# Reshaping a minibinder for NusG

A phenylalanine on a loop of NusG, a bacterial transcription termination/antitermination protein, nestles between two helices of a 63-residue minibinder. Beside it, a binder strand pairs with a target strand.

Target sequence: MTDKLWYVIHTYAGQEDKVKTNLLQRIEKMKMDNYIYDIIIPKKKVTEYKNKKKKEVEKRIYPGYVMVEMILSDDSWFVVRNTPGVTGFIGLGNKPTPLSDKEVQNIFEQIGHGTKQKKIDFELNVGQKAKITDGPFEDFVGTISDINTEKQVVKVKLKIFGRETLVELDFSQVEEA

Starting binder: SIEEQLRLATYFLNFFMKNPPRYRIRLPDAPDGDIDTDAGAARSMRDFQRALLEKIIELRRQQ

All structures and outcomes here are computed predictions, and none comes from an experiment. Each step makes one or more swaps in the reference, the best binder so far, and they carry forward only where stated.

## 1. Ile25 to Val

Ile25, on the binder's strand, rests on target Phe137 and Val167, so what happens if it shrinks to Val? Computed binding holds steady. Valine keeps both contacts, suggesting that the extra methyl group is dispensable.

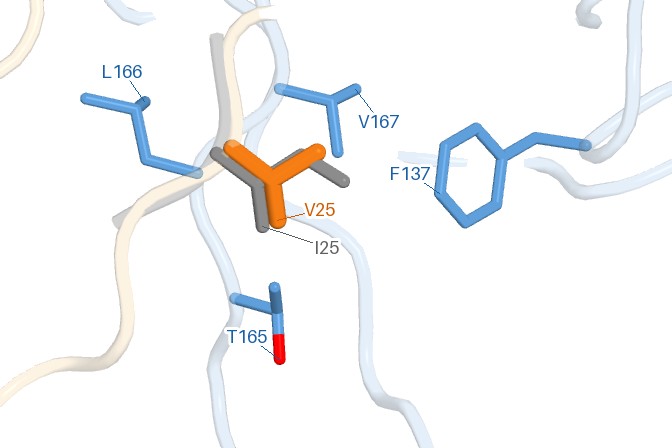
Ile25 to Val near target Phe137 and Val167, with the old side chain gray, the new one orange and target residues blue. These views use one predicted model apiece and draw its polar contacts as dashes; the description keeps to bonds found in a majority of the models.

## 2. Arg22 to Phe

What does Phe do in place of binder loop residue Arg22, which has no lasting target contact? The design is predicted to bind about as well. The ring reaches target Val8, Tyr62 and Ile107, but binder Arg24 loses its salt bridge to target Glu168, so the changes may cancel.

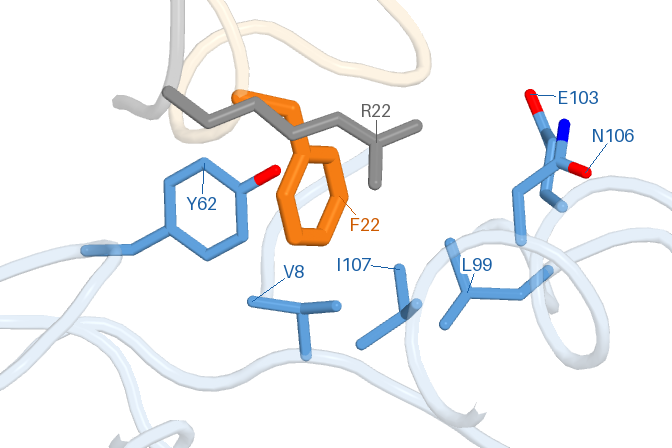
Arg22 to Phe near target Val8, Tyr62 and Ile107.

## 3. Arg22 to Gln

And if the same unengaged Arg22 becomes neutral Gln? The modelled interface is neither better nor worse. Glutamine finds no steady partner and binder Arg24 again loses its salt bridge, hinting that neither this bridge nor the Phe22 contacts count for much.

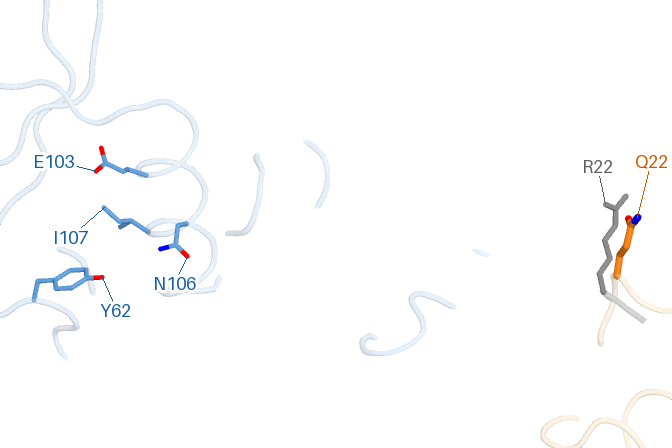
Arg22 to Gln near target Tyr62, Glu103 and Ile107.

## 4. Ala9 to Leu and Phe16 to Ser

In the binder's first helix, Ala9 touches target Phe161, while Phe16 covers target Pro136 and Phe137. How do Leu and Ser fare in their places? The pair underperforms in silico, and no reliable bound arrangement emerges. Crowding by leucine or loss of the ring could be responsible.

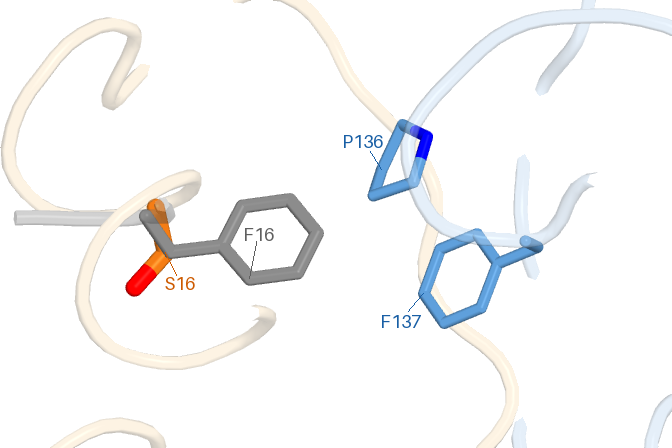
Phe16 to Ser, overlaid on the reference pose, near target Pro136 and Phe137.

## 5. Phe12 to Ser and Phe48 to Gly

Binder Phe12 contacts target Pro136, Phe137, Phe140 and Phe161, and the second helix's Phe48 meets target Ile160 and Thr165. What if they become Ser and Gly? Computed binding goes down, and the binder's placement becomes uncertain. Both swaps remove hydrophobic surface, and glycine may also loosen the helix.

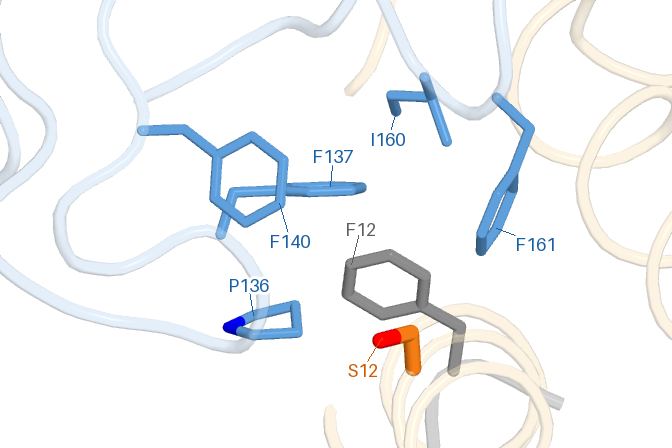
Phe12 to Ser, overlaid on the reference pose, near target Phe137, Phe140 and Phe161.

## 6. Leu27 to Phe

Leu27, on the binder's strand, only grazes target Arg163, Glu164 and Thr165. Does Phe make a difference? The variant ties with the reference in silico. The ring lies against Arg163 and Thr165, a gain perhaps offset as binder Ile35 leaves target Lys155.

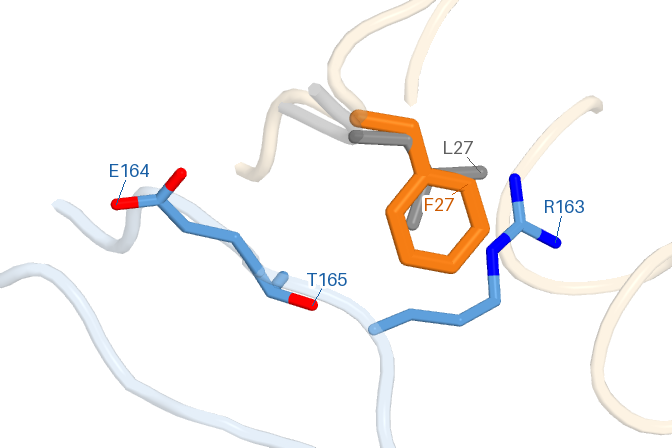
Leu27 to Phe near target Arg163 and Thr165, with the old binder overlaid on the new pose.

## 7. Pro28 to Leu

Just past the binder's strand, Pro28 leans on target Glu164. What follows from a swap to Leu? It is predicted to stabilize the complex greatly, and this design becomes the reference.

Leu28 packs against target Lys157, Glu164 and Leu166 and makes a backbone hydrogen bond with Glu164, while binder Leu27 settles onto target Arg163. Proline lacks a backbone NH and restricts the chain's shape, so replacing it probably extends the strand pairing as well as adding nonpolar contact.

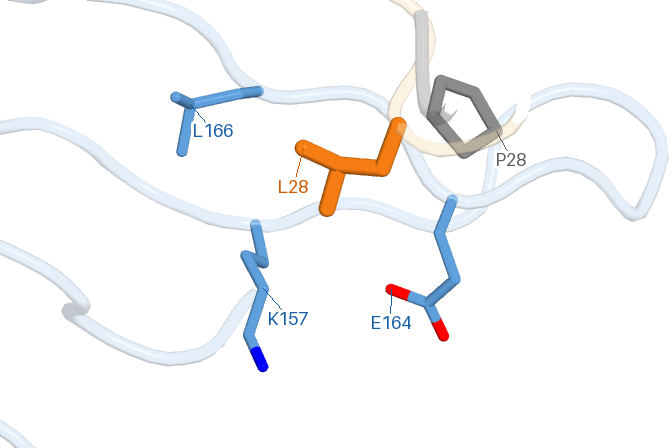
Pro28 to Leu near target Lys157, Glu164 and Leu166.

## 8. Ile25 to Val and Asp47 to Gln

Binder Ile25 still sits on target Phe137 and Val167, while Asp47, in the second helix, has no steady target partner. What do Val and Gln do together? The modelled interface improves, and both swaps enter the reference.

Val25 keeps the same contacts, Gln47 makes none, and binder Ile35 gains contact with target Leu166. Valine's earlier neutrality points toward Gln47, but the reference has since changed, so the credit is uncertain.

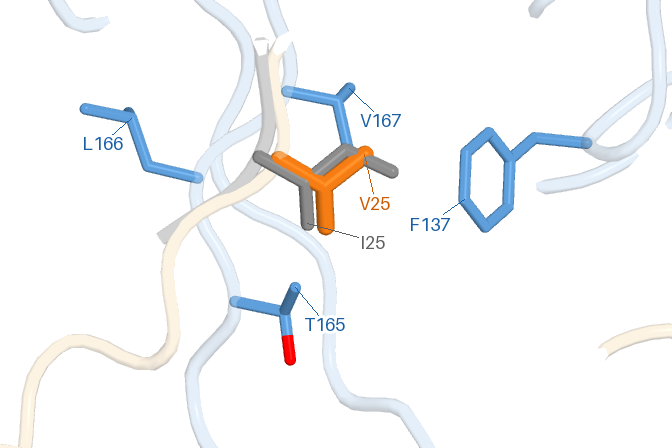
Ile25 to Val near target Phe137 and Val167.

## 9. Leu27 to Phe

With binder Leu27 now resting on target Arg163, how does Phe compare? It is predicted to bind worse. The ring touches target Arg163 and Thr165, but binder Phe48 loses Thr165. The more closely paired strand may leave less room than in step 6, making the rings compete.

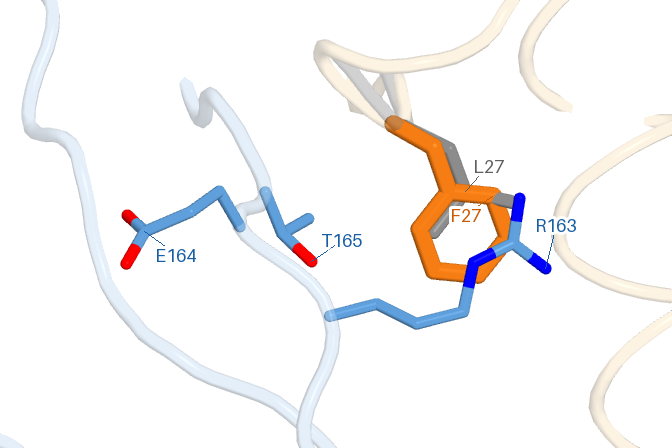
Leu27 to Phe near target Arg163, Glu164 and Thr165.

## 10. Ile35 to Glu and Lys55 to Phe

Binder loop residue Ile35 lies on target Lys155 and Leu166, and the second helix's Lys55 flanks target Phe161. What comes of making them Glu and Phe? The modelled interface deteriorates. Both keep their partners, and Glu35 adds a salt bridge to Lys155, but binder Gln5 leaves Phe161 and binder Arg24 loses its bridge. Neither swap can be singled out.

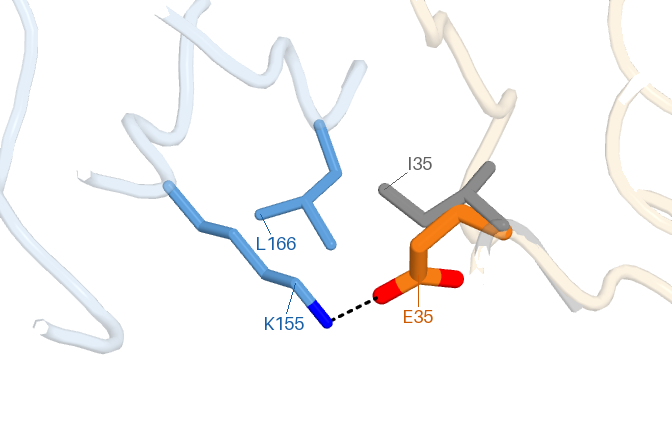
Ile35 to Glu near target Lys155 and Leu166, with the old binder overlaid on the new pose.

## 11. Gln5 to Lys and Ile35 to Tyr

What if the first helix's Gln5, touching target Phe161, becomes Lys, while Ile35, on target Lys155 and Leu166, becomes Tyr? Computed binding goes down sharply. Lys5 retains Phe161, but Tyr35 holds only Lys155. Losing the Leu166 contact may matter, though so may the added charge.

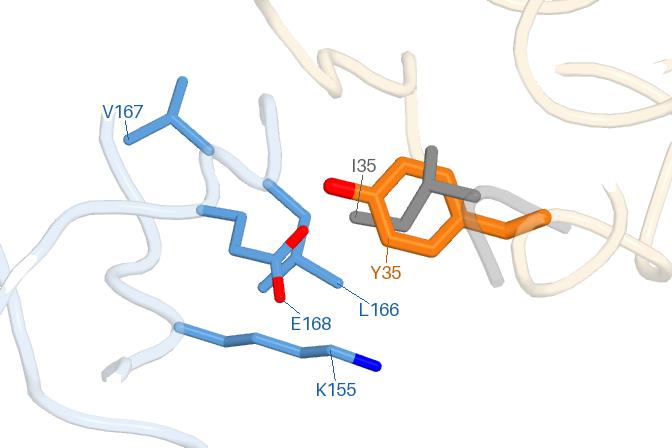
Ile35 to Tyr near target Lys155 and Leu166.

## 12. Val25 to Tyr

How does Tyr fare where binder Val25 meets target Phe137 and Val167? The swap is predicted to destabilize the complex severely, leaving no dependable binding position. A bulky ring probably cannot fit while the strands stay paired.

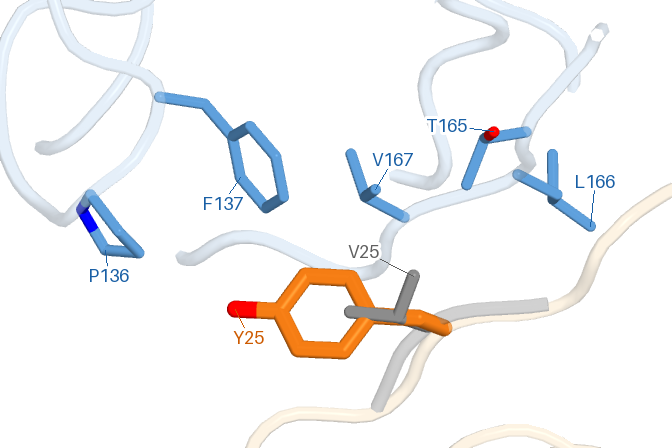
Val25 to Tyr near target Pro136, Phe137 and Val167.

## 13. Arg26 to Leu

Arg26, on the binder's strand, shares a backbone hydrogen bond with target Leu166. Does a swap to Leu matter? Computed binding stays level. The bond survives, as one might expect when it uses no side-chain atoms.

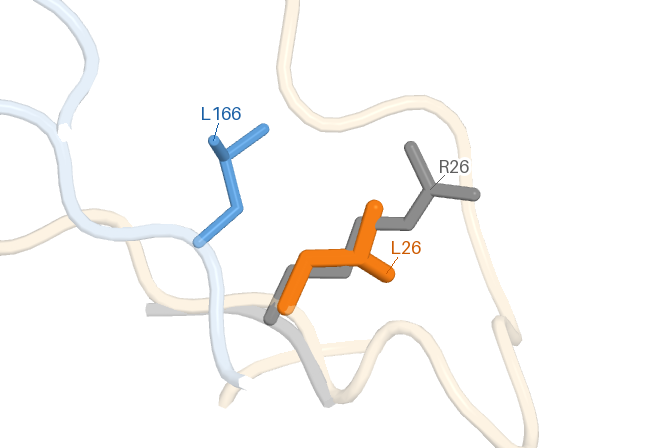
Arg26 to Leu near target Leu166.

## 14. Val25 to Met

What about flexible Met in place of Val25, against target Phe137 and Val167? It underperforms in silico by a wide margin. Both contacts persist, but binder Phe48 parts from Phe137. The longer chain may crowd its neighbours, and it lacks the beta branching that suits Val and Ile to strands.

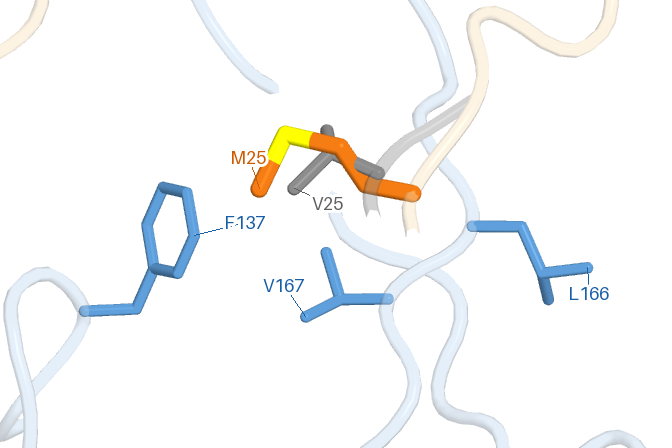
Val25 to Met near target Phe137 and Val167, with the old binder overlaid on the new pose.

## 15. Phe16 to Ala and Arg26 to Asn

Binder Phe16 covers target Pro136 and Phe137, and Arg26 pairs with target Leu166. What happens with Ala and Asn instead? The design is predicted to bind far worse. Asn26 keeps the backbone bond, but Ala16 loses touch with the target, and binder Phe12 slips off target Pro136 and Phe161. The missing ring is a plausible cause, although asparagine also tends to suit strands poorly.

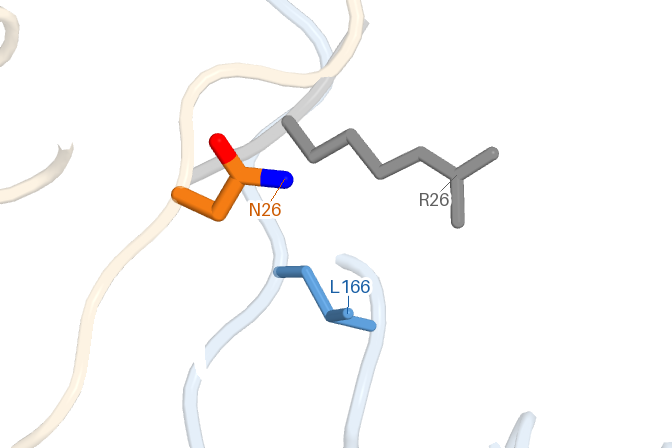
Arg26 to Asn near target Leu166.

## 16. Ala51 to Asp

Ala51, in the binder's second helix, just brushes target Arg163. What does a negatively charged Asp do here? The modelled interface deteriorates markedly, even though Asp51 forms a salt bridge with Arg163. Stripping water from the carboxylate may cost more than the bridge repays.

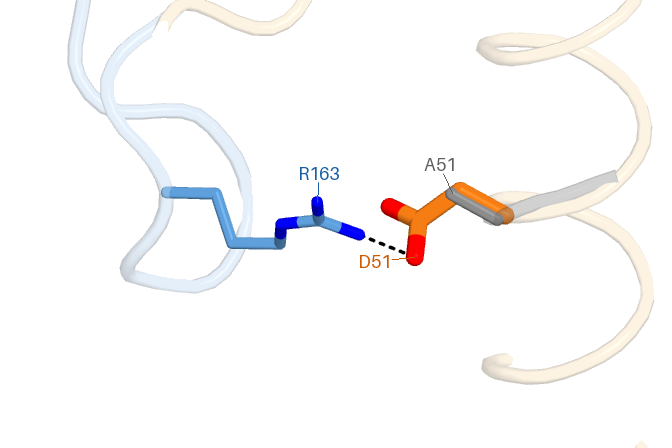
Ala51 to Asp near target Arg163.

## 17. Ala9 to Val

Binder Ala9 sits against target Phe161, so how does the larger Val compare? Computed binding goes down. Val9 touches the ring, but binder Gln5, Leu8 and Phe12 all lose it. Leu8 now meets target Phe140 and binder Ala51 meets Phe161, suggesting that valine pushes the ring out of its seat.

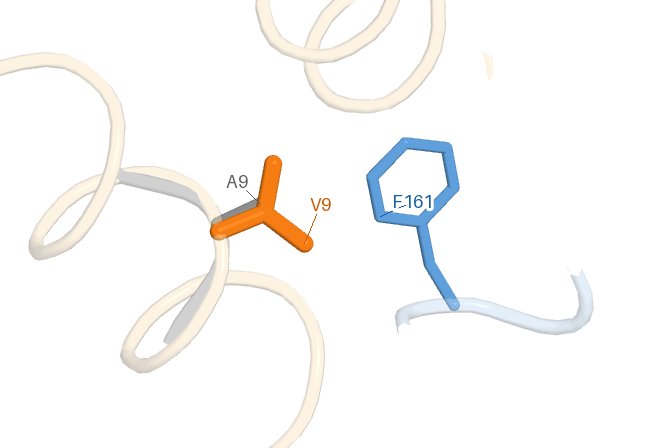
Ala9 to Val near target Phe161, with the old binder overlaid on the new pose.

## 18. Phe15 to Trp and Val25 to Ala

What if the first helix's Phe15, on target Pro136, grows to Trp while Val25, on target Phe137 and Val167, shrinks to Ala? The pair is predicted to destabilize the complex strongly, and the binder cannot be placed with confidence. Crowding by tryptophan, a cavity left by alanine, or both could explain it.

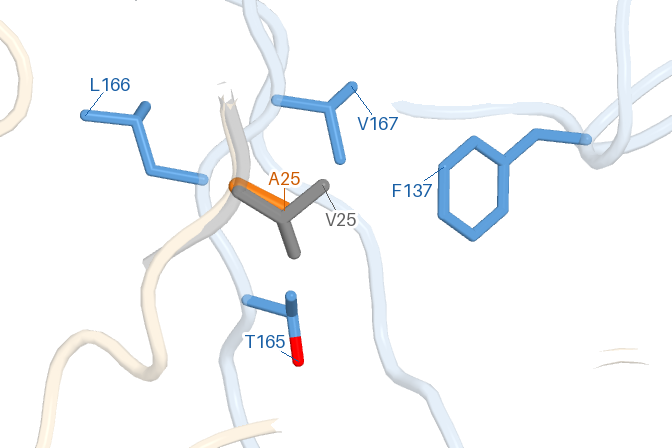
Val25 to Ala, overlaid on the reference pose, near target Phe137 and Val167.

## 19. Pro21 to Ser

Pro21, in the loop before the binder's strand, makes no lasting target contact. Does Ser change anything? The variant outperforms the reference in silico and replaces it. Ser21 has no steady partner either, but binder Tyr23 now meets target Leu169 and hydrogen bonds to target Gln173, while binder Arg24 loses its salt bridge. A more flexible loop probably lets the tyrosine settle.

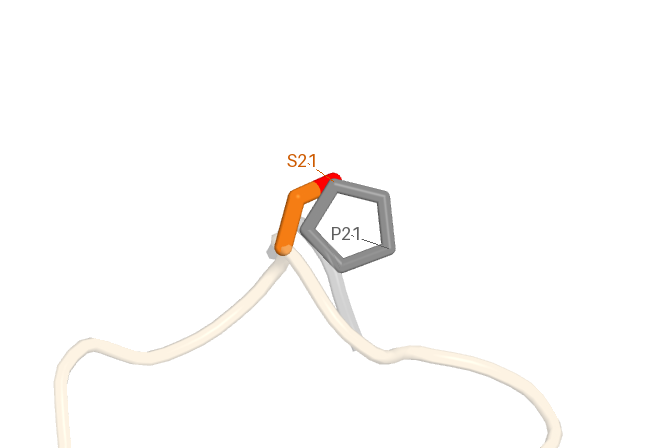
Pro21 to Ser, with no target residue close enough to be drawn.

## What NusG wants from a binder

The best design carries Pro21 to Ser, Ile25 to Val, Pro28 to Leu and Asp47 to Gln, and is predicted to bind far better than the start.

Final binder: SIEEQLRLATYFLNFFMKNPSRYRVRLLDAPDGDIDTDAGAARSMRQFQRALLEKIIELRRQQ

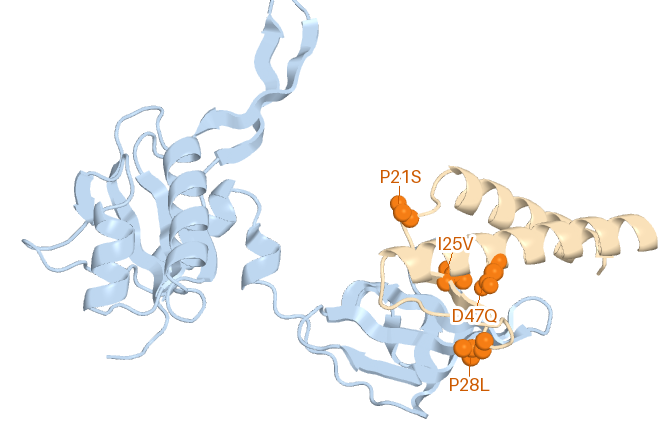
The final complex, with the target pale blue, the binder pale orange and the side chains that differ from the start as orange spheres.

The predictions favor hydrophobic cover for the target's Pro136, Phe137 and Phe161 loops, supplied by binder Phe12, Phe15, Phe16 and Phe48, although these rings change only in paired swaps. Target Phe161 appears to prefer a small Ala at binder position 9, with Gln5, Leu8, Leu52 and Lys55 around it.

They also favor backbone pairing of binder positions 24, 26 and 28 with target Glu168, Leu166 and Glu164. In the binder, position 25 suits Val or Ile, 26 accepts Arg or Leu, and 27 and 28 suit Leu. Nearby, Ile35 covers target Leu166, and Ser21 seems to free Tyr23 to reach further.

The choices to avoid, by these predictions, are proline at binder positions 21 and 28, extra bulk at 9, 25 or 27, and Asp at 51. A new salt bridge is no guarantee of better computed binding at this site, where snug packing and backbone pairing appear to matter more.